# Reshaping a nanobody against a Bacillota carbohydrate-binding protein

The target is a carbohydrate-binding protein from a Bacillota bacterium: MFKNGVLTPDMVSQGEPVTVEYDGLLSRCGADHIYLHYGFDGWHDSRTIPMSHRPVAGYMATVVADGSEEVNFCFKDSANNWDNNSGWNWNCKIK

The starting nanobody, numbered sequentially along its chain: QVQLQESGGGLVQPGGSLRLSCAASGTDFSLNVMGWYRQAPGKERELVASIFPNGVARYAESVEGRFTISRDNVKNTLYLQMNSLKPEDTAMYYCRDFYENSWGQGTQVTVSS

Structure prediction before any mutation:
Amino acid sequence: MFKNGVLTPDMVSQGEPVTVEYDGLLSRCGADHIYLHYGFDGWHDSRTIPMSHRPVAGYMATVVADGSEEVNFCFKDSANNWDNNSGWNWNCKIK
Amino acid sequence: QVQLQESGGGLVQPGGSLRLSCAASGTDFSLNVMGWYRQAPGKERELVASIFPNGVARYAESVEGRFTISRDNVKNTLYLQMNSLKPEDTAMYYCRDFYENSWGQGTQVTVSS
């Protein structure tokens, strides 16, 4: 799925690695450090990890789909600006 | 262009061992999460093991304690050491690159007495 500068799988199996690619608002505004904020099944066990910047591909991070229903995620920079998809956030379904 | 080539499959007796290899080219292997999947006849493809660039590995419950995933970032090669093999491990085994979302062609493992 590609939406508002974010590319992820639509659906993964529980326990599968999920790669999130980001080239949205924070990247376009010149942030030098971007973080993935993610949680499971309605933001349970949420955490924030740094994303790797690849010069051509934008930002990416890979997490494990340890929830039962979905991975929820959004992005922040080091200045606490958030990109949460205008409040909708993003998700990847877990089967 | 990413290319993944599996090898090391074969026929083995129950209790035996095999080591699978997956040679990767056309990608920055050392930065990518890699994994092994398998597919038995009539079944869905399932994750067997995955390994992160820093060496952290995860295993399917059915293989934990028997299989070991590893990587050689110098040779761009992913490995799966399979010990204590059972007939239920019989399947085509596939290498996957999670960053490139690419797959190898597979190597057959057959465990039968």

Every structure and every verdict on binding here is computed, not measured.

## The surface around target Pro17 and Thr62

Round 1 combines V33L+R58K+Y99L and is predicted to diminish binding sharply. In the template, meaning the best design so far, binder Val33 in CDR1 rests against target Pro17 and Thr62. Binder Arg58 in CDR2 touches target Val64 and forms a salt bridge with target Asp66, while Tyr99 in CDR3 lies against target Arg54 and Met60. The variant has no reliable pose, so the blame cannot be divided.

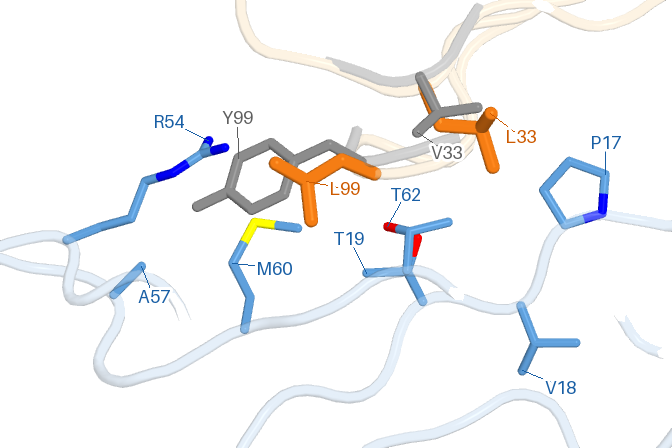
Y99L and V33L overlaid on the template's pose, with old side chains gray, new ones orange and target residues, including Pro17, Arg54, Met60 and Thr62, blue. Throughout, dashed lines are the polar contacts of just the one model drawn; some don't hold up in repeat predictions, and the text doesn't count them.

Round 2 tries F52H+R58L+Y99F, which is predicted to be very harmful. Binder Phe52 in CDR2 covers target Thr62 and Val64, a job that may suit the smaller, more polar histidine less well. Leucine at 58 cannot form a salt bridge, and phenylalanine at 99 lacks tyrosine's hydroxyl. Any of these could matter.

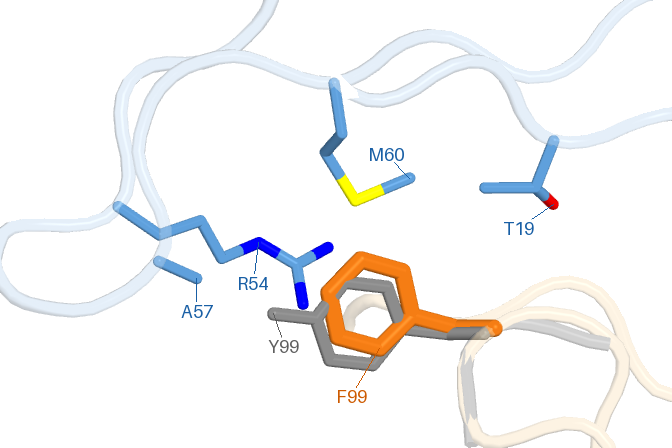
Y99F overlaid on the template's pose, near target Thr19, Arg54 and Met60.

In round 3, V33H+S50D is predicted to be severely damaging. Binder Val33 and Ser50, a CDR2 residue, both lean on target Pro17. A proline ring offers no hydrogen-bond donor, so surrounding it with a bulky imidazole and a carboxylate plausibly leaves polar groups crowded and unpaired.

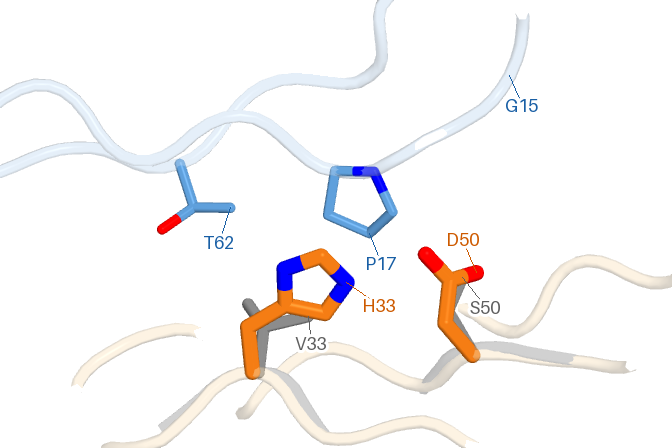
V33H and S50D placed on the template's pose, beside target Gly15, Pro17 and Thr62.

Round 4 makes a single replacement in CDR3, F98Y, and it is predicted to diminish binding greatly. Binder Phe98 sets its ring against target Pro17 and makes a backbone hydrogen bond to target Thr19. Tyrosine could in principle do both, yet the model no longer places the nanobody with confidence. The contacts do not explain this result.

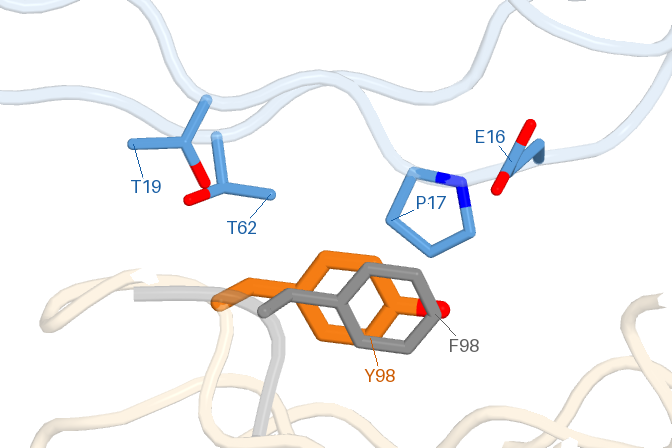
F98Y with target Glu16, Pro17, Thr19 and Thr62.

At the same position, round 5 tries F98M, also predicted to be very harmful. Methionine stays hydrophobic but trades a flat ring for a flexible chain. Aromatic faces stack well on proline, so a poorer fit against target Pro17 is one possible cause.

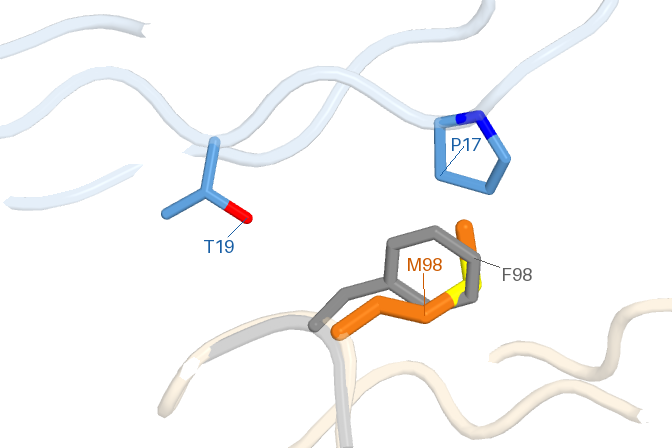
F98M overlaid on the template's pose, next to target Pro17 and Thr19.

V33I+R58Y, in round 6, is predicted to be highly damaging. Isoleucine adds just one carbon where binder Val33 meets target Pro17 and Thr62, while tyrosine removes the positive charge facing target Asp66. Crowding, the missing salt bridge or both could be responsible.

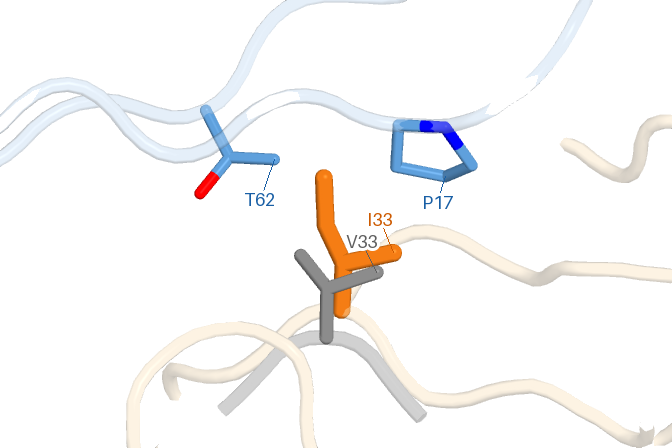
V33I beside target Pro17 and Thr62.

## The patch at target Arg54 and Met60, and its surroundings

Round 7 pairs R58K+Y99R, and the combination is predicted to diminish binding steeply. Lysine keeps the charge of binder Arg58 but has less reach toward target Asp66. Arginine at 99 would bring a positive charge to where the tyrosine lies against target Arg54, so repulsion is a reasonable suspect, though it is not tested alone.

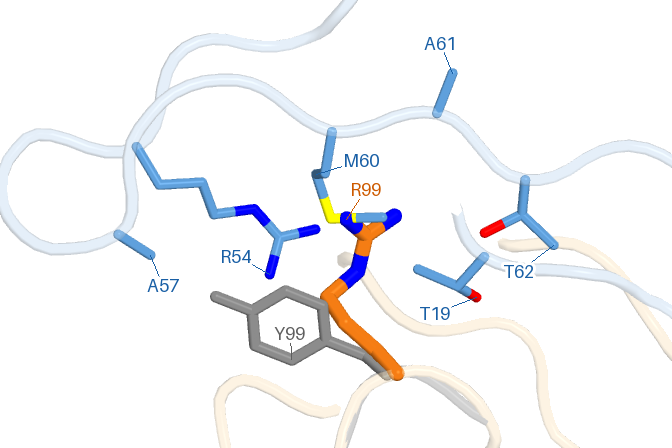
Y99R placed on the template's pose, among target Thr19, Arg54, Met60 and Thr62.

Round 8 turns to CDR1 with N32Y, predicted to be very harmful. Binder Asn32 hydrogen-bonds to target Arg54, and a much larger ring probably cannot offer a polar partner in the same place. The starting design is still the template.

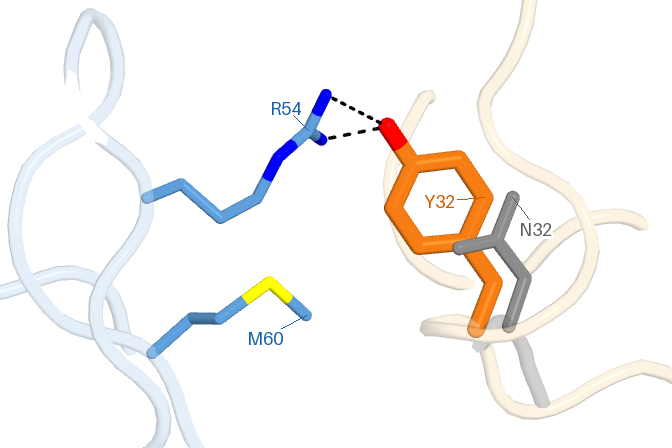
N32Y near target Arg54 and Met60.

Round 9 brings S30G+F98Y+Y99E, which is predicted to boost binding, and all three replacements enter the template. Binder position 30 in CDR1 has no lasting contact before or after. Tyr98 keeps the phenylalanine's contacts with target Pro17 and Thr19. Glu99 still lies along target Arg54 and Met60, and adds a hydrogen bond to target Thr62.

That bond, and a negative charge near an arginine, make an appealing explanation, but no replacement can take sole credit. Since F98Y alone fares so badly in round 4, its effect appears to depend on its companions.

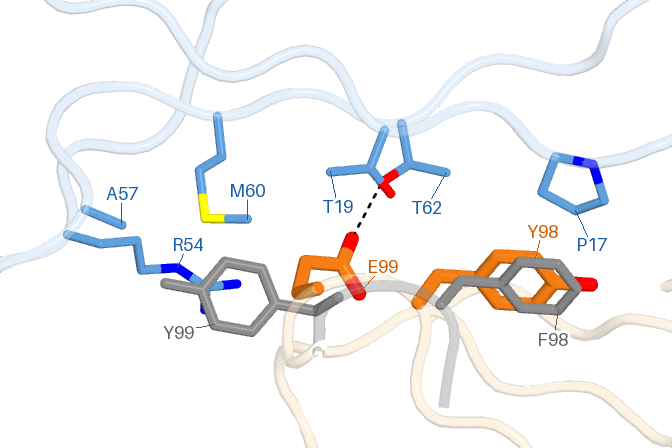
Y99E and F98Y with target Pro17, Thr19, Arg54, Met60 and Thr62.

On this new template, round 10 tests V33P+R58L+Y98G, predicted to be severely damaging. Glycine removes the binder's ring from target Pro17, leucine gives up the salt bridge to target Asp66, and proline constrains the CDR1 backbone. With no trustworthy pose for the variant, these remain competing explanations.

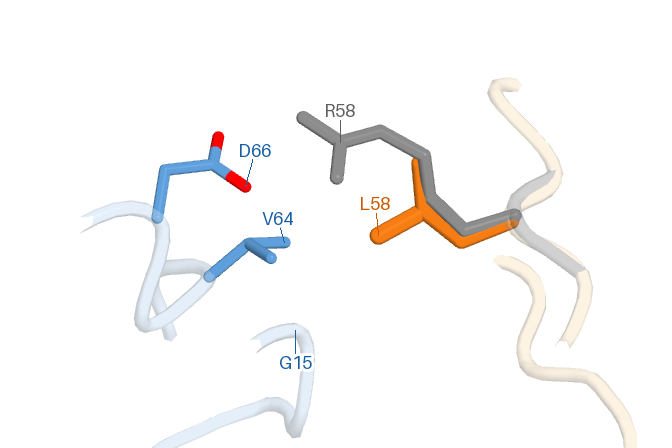
R58L overlaid on the template's pose, near target Gly15, Val64 and Asp66.

Round 11 makes only E99D, and it is predicted to diminish binding sharply. Aspartate has the same charge as binder Glu99 but is one methylene shorter. It may be unable to reach target Thr62 while also lying along target Arg54 and Met60. Negative charge alone seems insufficient here.

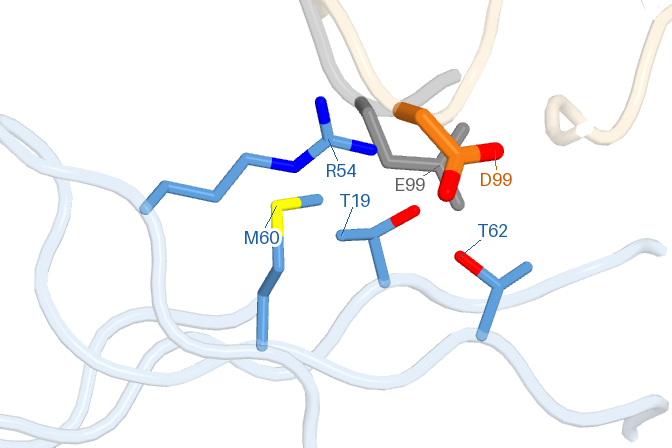
E99D among target Thr19, Arg54, Met60 and Thr62.

In round 12, L31R+N54D is predicted to be helpful, and both replacements are kept. Binder Leu31 in CDR1, which touches target Arg54 in the starting design, has no persistent contact in the current template. Arg31 only grazes target Ser52 and His53. The binder's own position 54, in CDR2, makes no stable contact as either asparagine or aspartate. The contacts leave this gain largely unexplained.

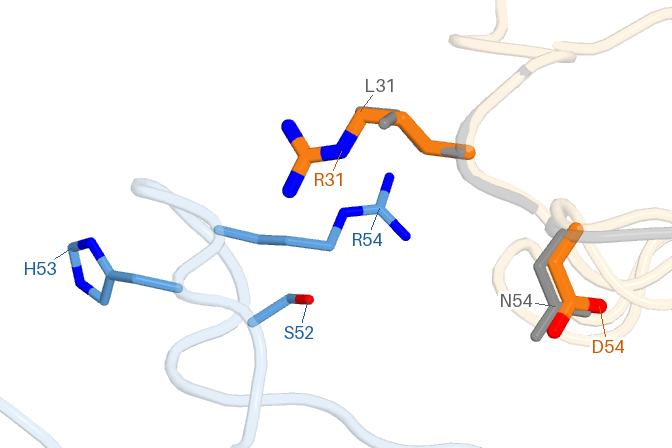
Binder replacements L31R and N54D, with target Ser52, His53 and Arg54.

## The binder loops facing target Pro17 and Arg54

Round 13 tries S50L alone, which is predicted to be very harmful. Binder Ser50 sits against target Pro17, and leucine might seem a natural partner for that nonpolar ring. The result suggests instead that there is room only for a small side chain, a reading that also fits the aspartate of round 3.

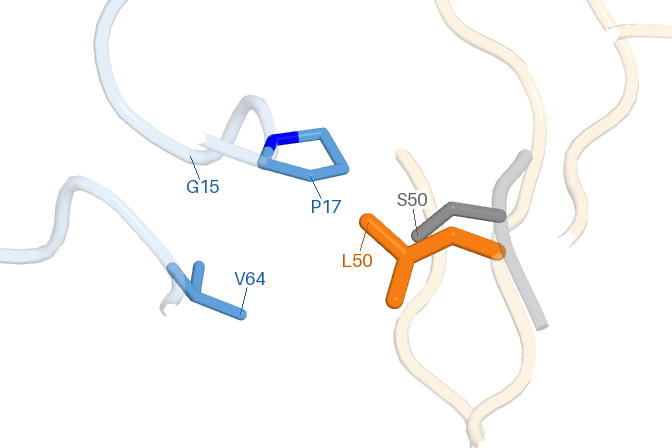
S50L beside target Gly15, Pro17 and Val64.

Y98E+E99P follows in round 14 and is predicted to diminish binding greatly. A carboxylate replaces the binder's aromatic ring at target Pro17. Next door, Glu99 touches target Met60 and hydrogen-bonds to target Thr62. Proline's side chain cannot make that bond and may also bend CDR3 out of shape.

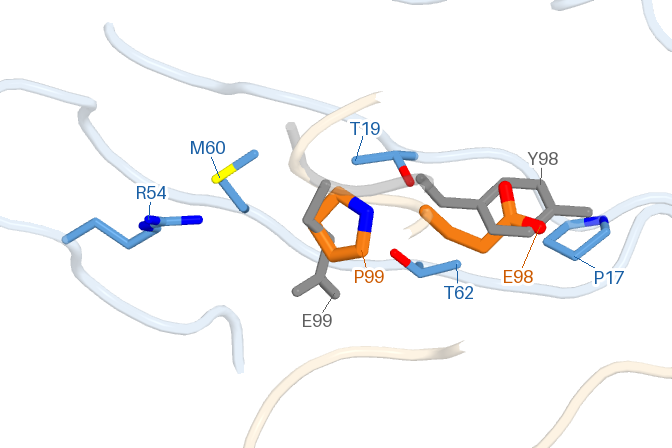
E99P and Y98E placed on the template's pose, with target Pro17, Thr19, Arg54, Met60 and Thr62.

Round 15 combines S50Y+R58F+Y98N, a set predicted to be highly damaging. Around target Pro17, it swaps the binder's small serine for a large ring and its tyrosine for a small amide. Phenylalanine at 58 also cannot pair with the charge of target Asp66. Each echoes an earlier loss, but their shares are unknown.

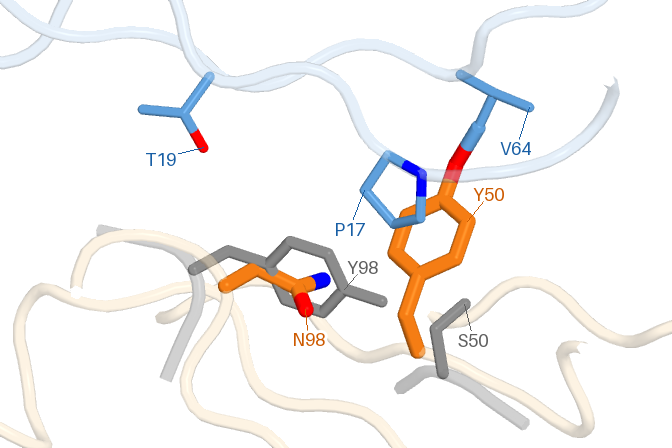
Y98N and S50Y overlaid on the template's pose, near target Pro17, Thr19 and Val64.

Round 16 introduces N32D, which is predicted to be advantageous and joins the template. Binder Asn32 has by now lost its steady hold on target Arg54, whereas Asp32 forms a salt bridge with it. Aspartate adds a complementary charge without the bulk of round 8's tyrosine, which probably explains the gain. It comes even though binder Arg58 loses its contact with target Val64, and binder Tyr98 its backbone hydrogen bond to target Thr19.

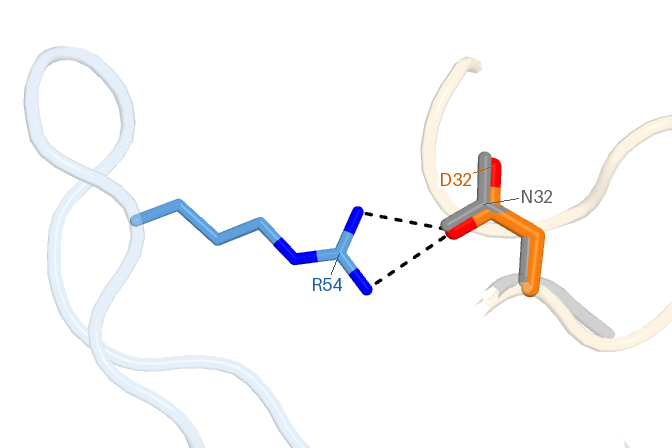
N32D with target Arg54.

## The whole interface

The best design carries S30G+L31R+N32D+N54D+F98Y+Y99E, a combination predicted to boost binding greatly over the start.

Its sequence is: QVQLQESGGGLVQPGGSLRLSCAASGTDFGRDVMGWYRQAPGKERELVASIFPDGVARYAESVEGRFTISRDNVKNTLYLQMNSLKPEDTAMYYCRDYEENSWGQGTQVTVSS

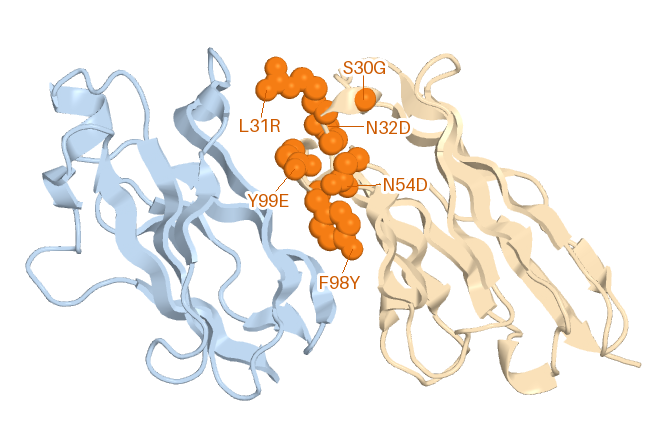
The final complex, with the target pale blue, the binder pale orange and the side chains that differ from the start as orange spheres.

Around target Arg54, the predictions favor acidic side chains of particular lengths. Binder Asp32 supplies the salt bridge, while Glu99 lies along target Arg54 and Met60 and reaches target Thr62. Binder Arg31 makes a backbone hydrogen bond to target Arg54 but also brings a like charge close, so the case for its side chain is uncertain.

Around target Pro17, the favored binder has Val33, a small Ser50 and an aromatic ring at 98, with Phe52 covering target Thr62 and Val64 nearby. Target Glu16 is held by binder Tyr37, Leu47 and a salt bridge from Arg96, and binder Glu44 pairs with target Lys95, though none of these four binder residues is ever varied. Binder Arg58 pairs with target Asp66. Every variant that replaces Val33, Phe52 or Arg58 fares much worse, but always with other replacements present.

The predictions therefore favor keeping the close fit at target Pro17 and the surrounding charge pairs. They argue against bulk at binder positions 32 and 50, losing the ring at 98 and shortening Glu99, and they warn that even a phenylalanine-to-tyrosine swap can depend on what changes with it.